The starting design was a 119-residue nanobody (VHH) directed against an archaeal PIN domain-containing protein.

Target sequence: MSKKLSDKTKPIITDTGPLLLVLMGLYDINAIEDFKRLSSKYDSEDYDLVFQFIAKRKIIVTPQVLSEVSNFAEGLKNKFSEFIEGNRTTLEKIDEKYITKTNILASQEVIKFGFTDTSIILAAKETNALVLTDDHPLWGKCKKIGLDTMHMDEILSQKDIFKIGKR

Starting nanobody sequence: EVQLVESGGGLVQPGGSLRLSCAASGFTFDEYLMSWVRQAPGKGLEWVSYINIVGNHTNYADSVKGRFTISRDNSKNTLYLQMNSLRAEDTASYYCARHDAEVLGFDVWGQGTLVTVSS

Co-folded model of the target and the binder:
């Protein structure tokens, strides 16, 4: 049974992992396999699939997610400036949804999920965007409370198409 | 009316070369990953190669790696497969296929073009 994952006009709120994968691939697709934080989970084919899914969609991030992506990307060391400059236009186009620390702390979610994931949950409630995450606990929480969400595995299962005929 | 139309198949001797083309129409070609898939007579489908949206990343089945080259020209809405050093086992109908962006599988196929490698 074919399942339509979401309306293509619906914005996407990304978690840290998916956003880092996309920005790294836009900077240098070969860096995905050399950057340990990503290469333990993803390869260049994963980037190709995720990028096709999010291309032409509006991307929303919270400041907490953007800060985490920056912290991980600083692991590029002396190439970090190239990562920023290569992504400058993309970063300027991404919408930022500011969730205050007061609202995060008032949410009971912060105890279990912390600041970043709670910011994603609250931003999704306010925007009705599709949450894209590679974190199963966050995905499960979003599903339980009726938020639109997609786990990266749902997109990446498409790689099985590259194995047709290998049996 | 979304269409993919393959061309360039034919009879070729072992060691020869062919270039397949796939003309796309009715959709925004540069938004999709594209693949070549083949089916040998009496056999199932075998994925051959894919190319990403911008054309800067590709991959190949082990059986064709080093002999086949996929490429695309997004300004002409055309996908290509350059096949060199052809072997008898490359005999198949070759299909151009568009990747579905949201579900596992290909959502648009061409009618195929037959490649026969025979002495």
């Amino acid at each position: 049974m074919s399942k339509k994952l979401s309306d293509k006009t619906k914005p996407i709120i990304t978690d840290t992992g998916p956003l880092l994968l996309v920005l790294m691939g836009l900077y240098d697709i070969n860096a995905i396999e050399d950057f340990k934080r990503l290469s333990s989970k993803y390869d260049s084919e994963d980037y190709d699939l995720v990028f096709q899914f999010i291309a032409k969609r509006k991307i929303i991030v919270t400041p907490q997610v953007l800060s985490e992506v920056s912290n991980f990307a600083e692991g590029l060391k002396n190439k970090f400036s190239e990562f920023i400059e290569g992504n400058r236009t993309t970063l300027e186009k991404i919408d930022e949804k500011y969730i205050t620390k007061t609202n995060i702390l008032a949410s009971q979610e912060v105890i279990k999920f912390g600041f970043t994931d709670t910011s994603i949950i609250l931003a999704a409630k306010e925007t009705n965007a599709l949450v894209l995450t590679d974190d199963h606990p966050l995905w499960g929480k979003c599903k339980k409370i009726g938020l639109d969400t997609m786990h990266m595995d749902e997109i990446l299962s498409q790689k099985d198409i590259f194995k047709i005929g290998k049996r | 009316e979304v269409q993919l139309v393959e061309s360039g198949g034919g009879l070729v001797q072992p060691g020869g070369s062919l270039r397949l083309s796939c003309a796309a129409s009715g959709f925004t070609f540069d938004e999709y990953l594209m693949s070549w898939v083949r089916q040998a007579p009496g056999k199932g489908l075998e994925w051959v190669s894919y190319i990403n949206i911008v054309g800067n990343h590709t991959n190949y089945a082990d059986s064709v790696k080093g002999r086949f080259t996929i490429s695309r020209d997004n300004s002409k809405n055309t996908l290509y497969l350059q096949m060199n050093s052809l072997r008898a086992e490359d005999t198949a109908s070759y299909y151009c296929a568009r990747h579905d962006a949201e579900v596992l599988g290909f959502d648009v196929w061409g009618q195929g073009t037959l490649v026969t490698v025979s002495s």

All structures and outcomes described here are computational predictions, untested by experiment. Residues are numbered sequentially along each chain, not by an antibody scheme.

The nanobody sat across a helix of the target. Its CDR2 residues Y50, N52 and H57 hydrogen-bonded to target D48, while CDR1 residue L33 lay against target D48, L49 and Q52. CDR3 reached target L5, F53, R57, Q158 and I161, and framework residue W47 met target F162 and I164. Each step was built on, and compared with, the best design so far, termed the reference.

## Step 1: N52K

Carrying N52K, the binder was predicted to attach to the target far less firmly. Binder N52 had packed against target D48 and hydrogen-bonded to it, whereas the lysine variant could not be placed with confidence. Although lysine complements aspartate in charge, it was probably too long for a site suited to a short amide. The replacement was discarded.

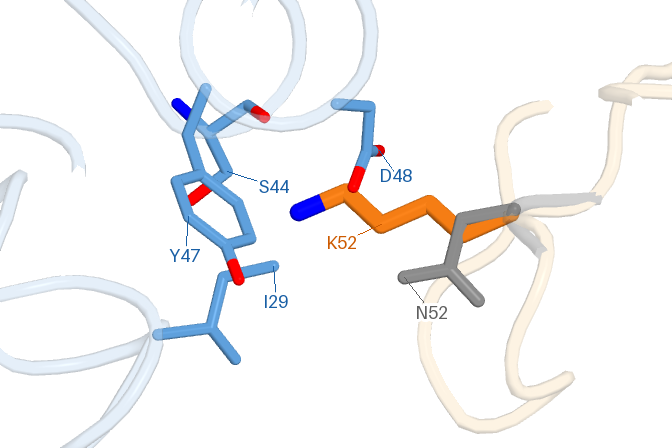
N52K laid onto the earlier design's pose, with the old side chain in gray, the new one in orange, and target I29, S44, Y47 and D48 in blue. Throughout, dashed lines are the polar contacts of just the one model drawn; only those that persist from model to model count as bonds in the text.

## Step 2: A101N

When A101N was introduced, the modelled complex was much weaker. In CDR3, A101 had rested on target Q52 and made a backbone hydrogen bond to target Q158. Asparagine gave no reliable pose, possibly because its polar group was costly to bury there. Alanine was retained.

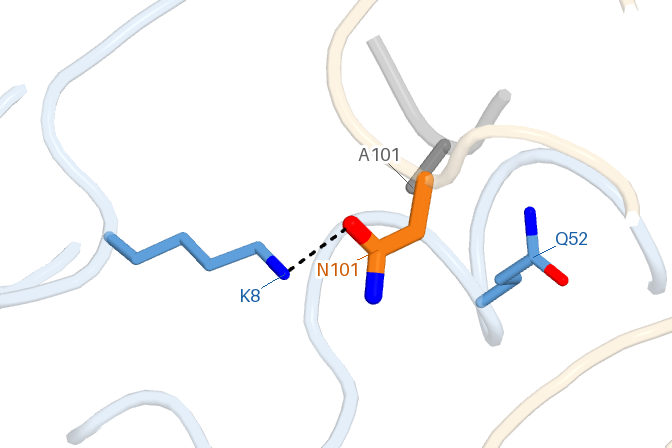
A101N with target K8 and Q52.

## Step 3: L33I

Tighter binding was computed for L33I. Isoleucine preserved the leucine's packing on target D48, L49 and Q52 and its backbone hydrogen bond to Q52. The differences lay in CDR3, where binder H99 gained hydrogen bonds to target Q52 and Q158 and binder E102 stopped packing on target L5. The altered branching may have let neighbouring residues settle more favorably. This variant became the reference.

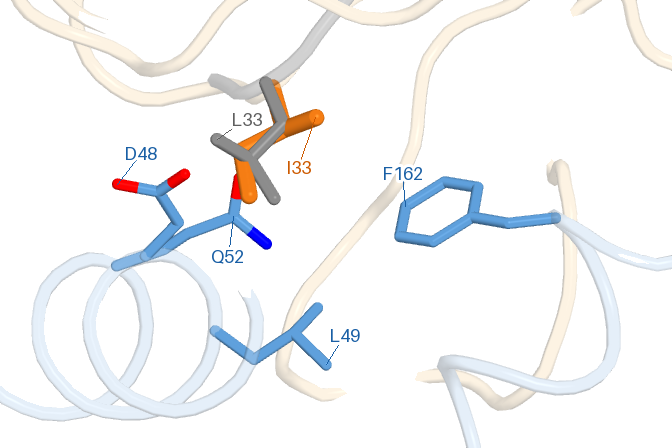
L33I with target D48, L49, Q52 and F162.

## Step 4: A101V

For A101V, the prediction was better binding. In the reference, the alanine touched target Q52 and F53. Valine extended this packing to target L49 and Q158 and kept the backbone hydrogen bond to Q158. Binder E31 also gained a backbone hydrogen bond to target Q52, while binder H99 lost its side-chain bond to that residue. Unlike asparagine, valine apparently filled a small, largely nonpolar recess well. It was carried forward.

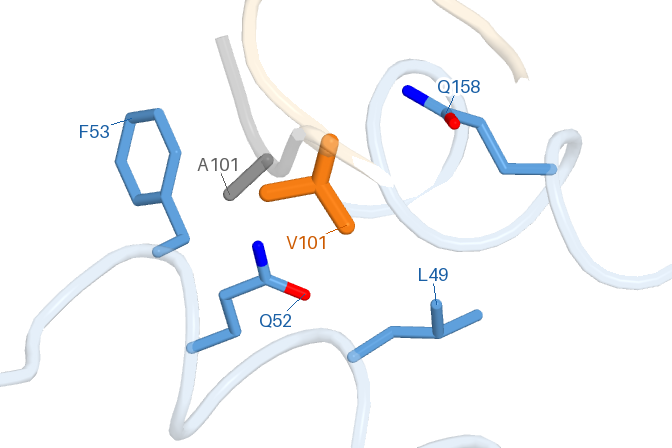
A101V with target L49, Q52, F53 and Q158.

## Step 5: Y50N/G105T

With Y50N/G105T, the binder was expected to hold the target far less firmly. Binder Y50 had spanned target E45, D48 and F162 and hydrogen-bonded to D48, and the backbone of binder G105 had bonded to target Q158. No dependable pose emerged for the variant. Either loss of the aromatic ring or added bulk at the glycine could have been responsible, and neither replacement was kept.

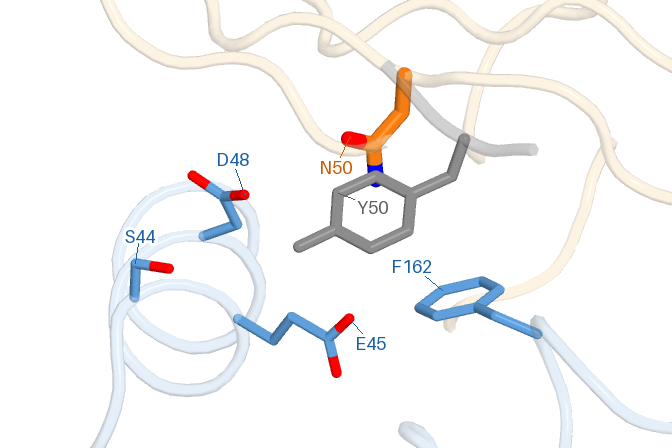
Y50N with target S44, E45, D48 and F162.

## Step 6: S35L

Introducing S35L weakened the predicted complex. Binder S35 had only grazed target F162, whereas leucine packed on both I161 and F162. Binder W47 and H99 gained contacts too, but binder E31 lost its backbone hydrogen bond to target Q52. The extra hydrophobic contact may have come at the price of crowding. Serine was retained.

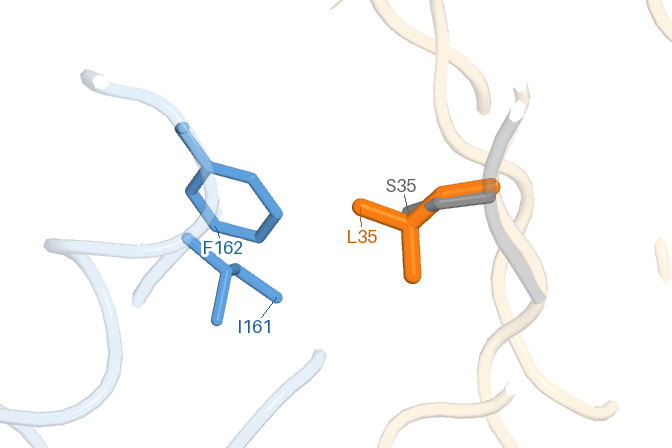
S35L with target I161 and F162.

## Step 7: Y32E

Much weaker binding was computed for Y32E. The CDR1 tyrosine had scarcely touched target Q52, while glutamate hydrogen-bonded to it and formed a salt bridge with target K56. Binder E31 lost its backbone bond to Q52, and binder E46 lost contact with target G165. These changes did not readily explain so large a decline, though the ring may have supported the binder's own loops. The reference was unchanged.

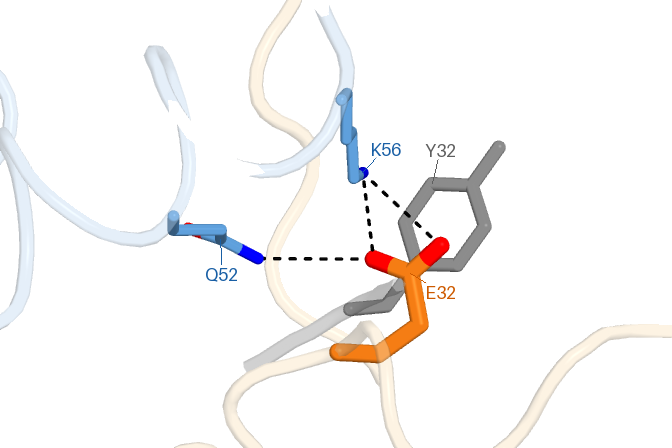
Y32E with target Q52 and K56.

## Step 8: Y32R/Y50S

The predicted result of Y32R/Y50S was far worse binding. The pair removed the binder tyrosine at the margin of target Q52 and the one covering target E45, D48 and F162, and the resulting pose was uncertain. Each position had already featured in an unfavorable variant, so the effect could not be assigned to either. Both tyrosines were kept.

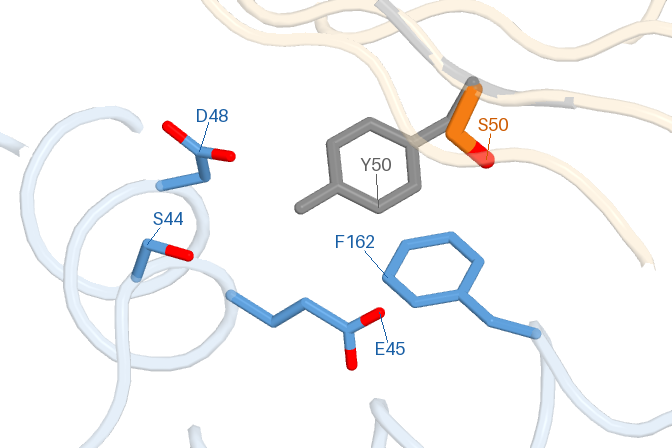
Y50S laid onto the earlier design's pose, with target S44, E45, D48 and F162.

## Step 9: E102Y/L104R

Carrying E102Y/L104R, the binder was predicted to attach more firmly. Binder E102 had hydrogen-bonded to target S6, packed on target F53 and formed a salt bridge with target R57. Tyrosine packed more broadly, on target K4, S6, K8 and F53, and hydrogen-bonded to R57 and the F53 backbone. The main-chain bond to target L5 persisted, and binder V101 gained a backbone bond to target Q52.

Binder R104 packed on target L5 and Q158, as the leucine had. The contacts thus changed most at position 102, but the two effects were not separated. Both replacements entered the reference.

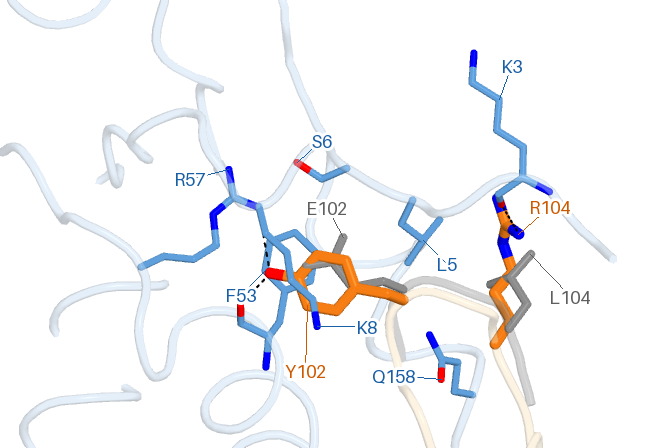
E102Y/L104R with target K3, L5, S6, K8, F53, R57 and Q158.

## Step 10: Y102D

When Y102D was introduced, the modelled complex was weaker. Aspartate formed a salt bridge with target K8 but gave up the tyrosine's packing on target K4 and S6 and its hydrogen bonds to target R57 and the F53 backbone. Binder V101 also lost its bond to target Q52. Broad coverage appeared to matter more here than complementary charge, and tyrosine was retained.

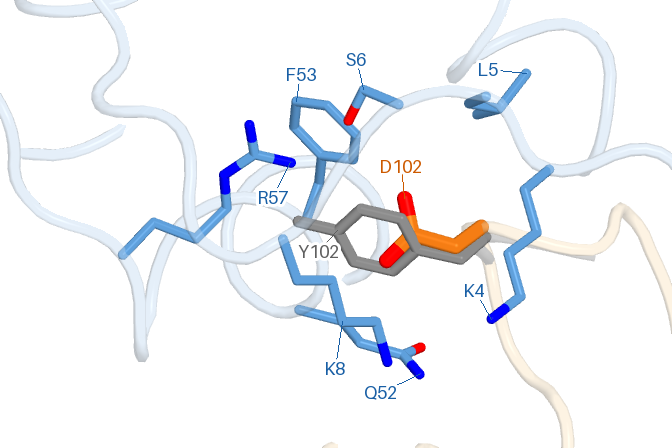
Y102D with target K4, L5, S6, K8, Q52, F53 and R57.

## Step 11: S35N

Essentially unaltered binding was computed for S35N. Like serine, asparagine only brushed target F162, and binder E31 and I33 each lost a contact with target Q52. Together with step 6, this suggested that position 35 tolerated small polar residues better than a bulkier hydrophobic one. The replacement was not adopted.

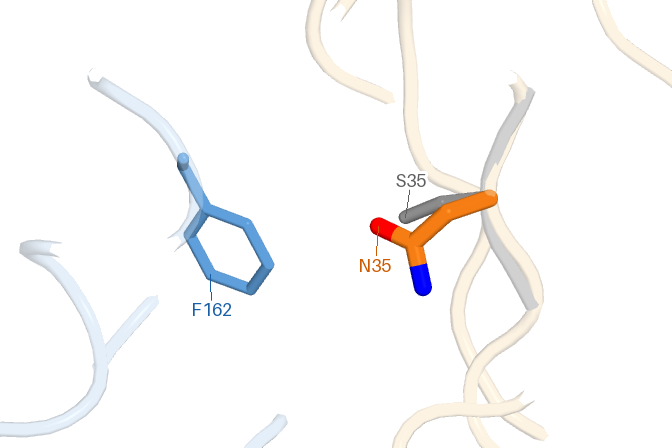
S35N with target F162.

## Step 12: V54E

For V54E, the prediction was little change in binding. The CDR2 valine had made marginal contact with target F51. Glutamate packed on target Y47 and F51 and hydrogen-bonded to Y47, but also brought its negative charge close to target D48. Repulsion may have cancelled the gains, and valine was kept.

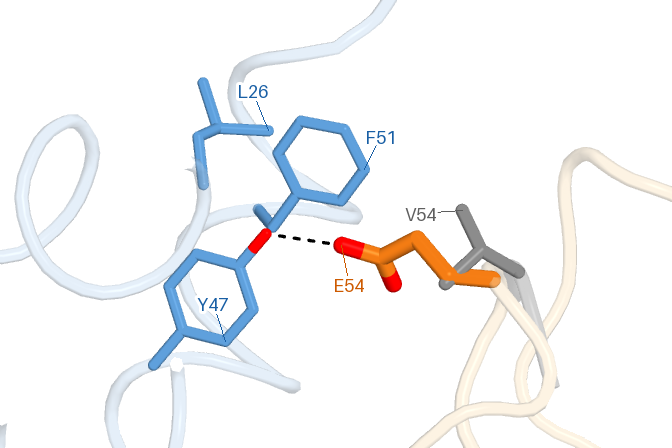
V54E with target L26, Y47 and F51.

## Step 13: Y102R

With Y102R, the binder was expected to attach less firmly. Arginine kept the tyrosine's packing on target K8 and F53, but lost the main-chain bond to target L5 and placed a positive charge near target K8 and R57. New salt bridges from binder D30 and E31, to target K56 and K8 respectively, evidently did not compensate. Tyrosine, now preferred over residues of either charge, remained in place.

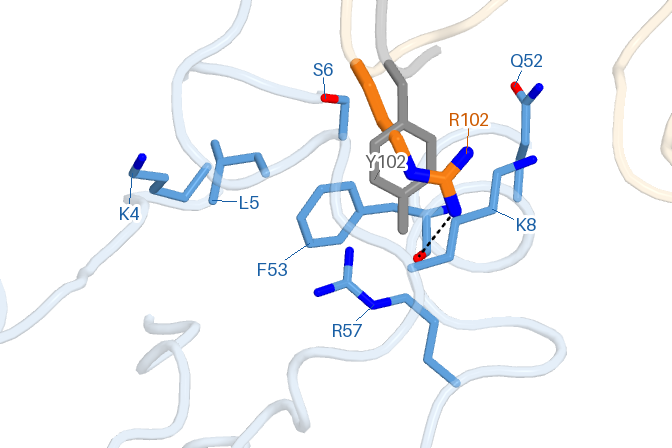
Y102R with target K4, L5, S6, K8, Q52, F53 and R57.

## Step 14: V101L

Introducing V101L greatly weakened the predicted complex. Leucine kept the valine's packing partners and also reached target I155, but lost the backbone hydrogen bonds to target Q52 and Q158. The adjacent binder Y102 lost its main-chain bond to target L5, although binder I33 and G105 gained backbone bonds. The longer side chain probably overfilled the recess and displaced CDR3. It was discarded.

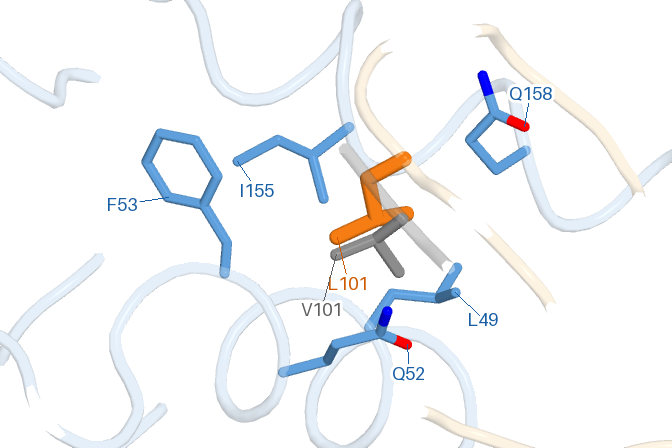
V101L with target L49, Q52, F53, I155 and Q158.

## Step 15: V103W

Much weaker binding was computed for V103W. Binder V103 had packed on target K4, whereas tryptophan left that contact and only skimmed target Q158. Binder V101 lost its packing on target L49 and its backbone bond to target Q52, despite gains at binder D30, I33 and H99. The large ring may have forced the loop to rearrange, and valine was retained.

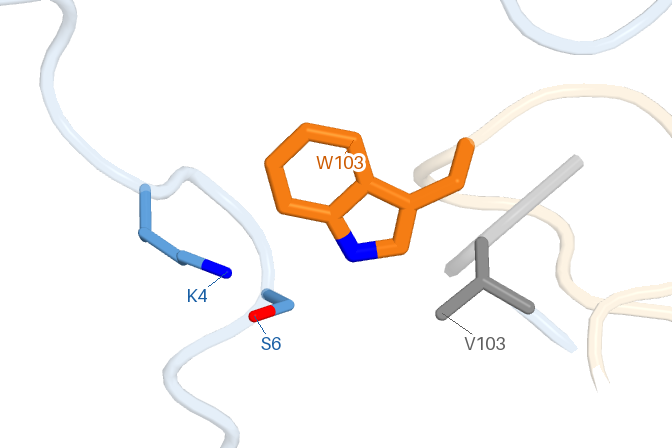
V103W with target K4 and S6.

## Final design

The best design overall was that of step 9, carrying L33I/A101V/E102Y/L104R. It was predicted to bind far better than the starting nanobody, and its interface was modelled with confidence.

Final nanobody sequence: EVQLVESGGGLVQPGGSLRLSCAASGFTFDEYIMSWVRQAPGKGLEWVSYINIVGNHTNYADSVKGRFTISRDNSKNTLYLQMNSLRAEDTASYYCARHDVYVRGFDVWGQGTLVTVSS

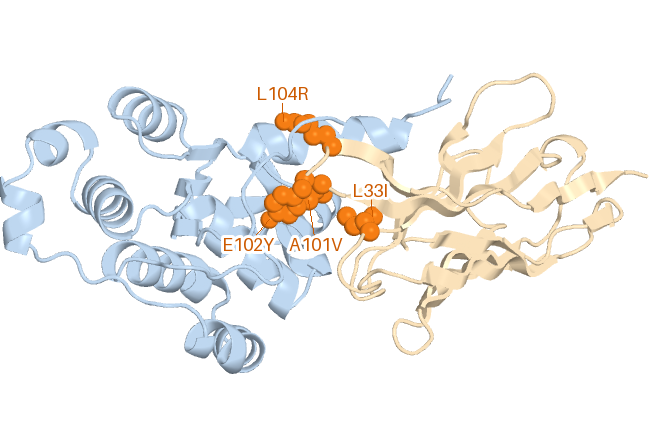
The final complex, with the target in pale blue, the binder in pale orange and the side chains that differ from the start as orange spheres.

## What the predictions favored

Around target E45 and D48, the predictions favored keeping the binder's hydrogen-bonding set of Y50, N52, H57 and N59, although only N52 was tested alone. Against target L49, Q52 and F53, they favored β-branched hydrophobic residues: isoleucine at binder position 33 and valine at 101, where alanine was apparently too small, leucine too large and asparagine too polar. At binder position 102, tyrosine best covered the basic patch around target K4, K8 and R57, with arginine accommodated at 104. Binder W47, H99 and F106, none of them varied, completed the interface on target I161 and F162.

The changes to avoid were lysine at binder position 52, added bulk at 35 or 103, and loss of the tyrosines at 32 and probably 50. New salt bridges or extra packing did not by themselves improve predicted binding. The favored design combined closely fitting side chains with intact CDR3 backbone hydrogen bonds to target L5, Q52 and Q158.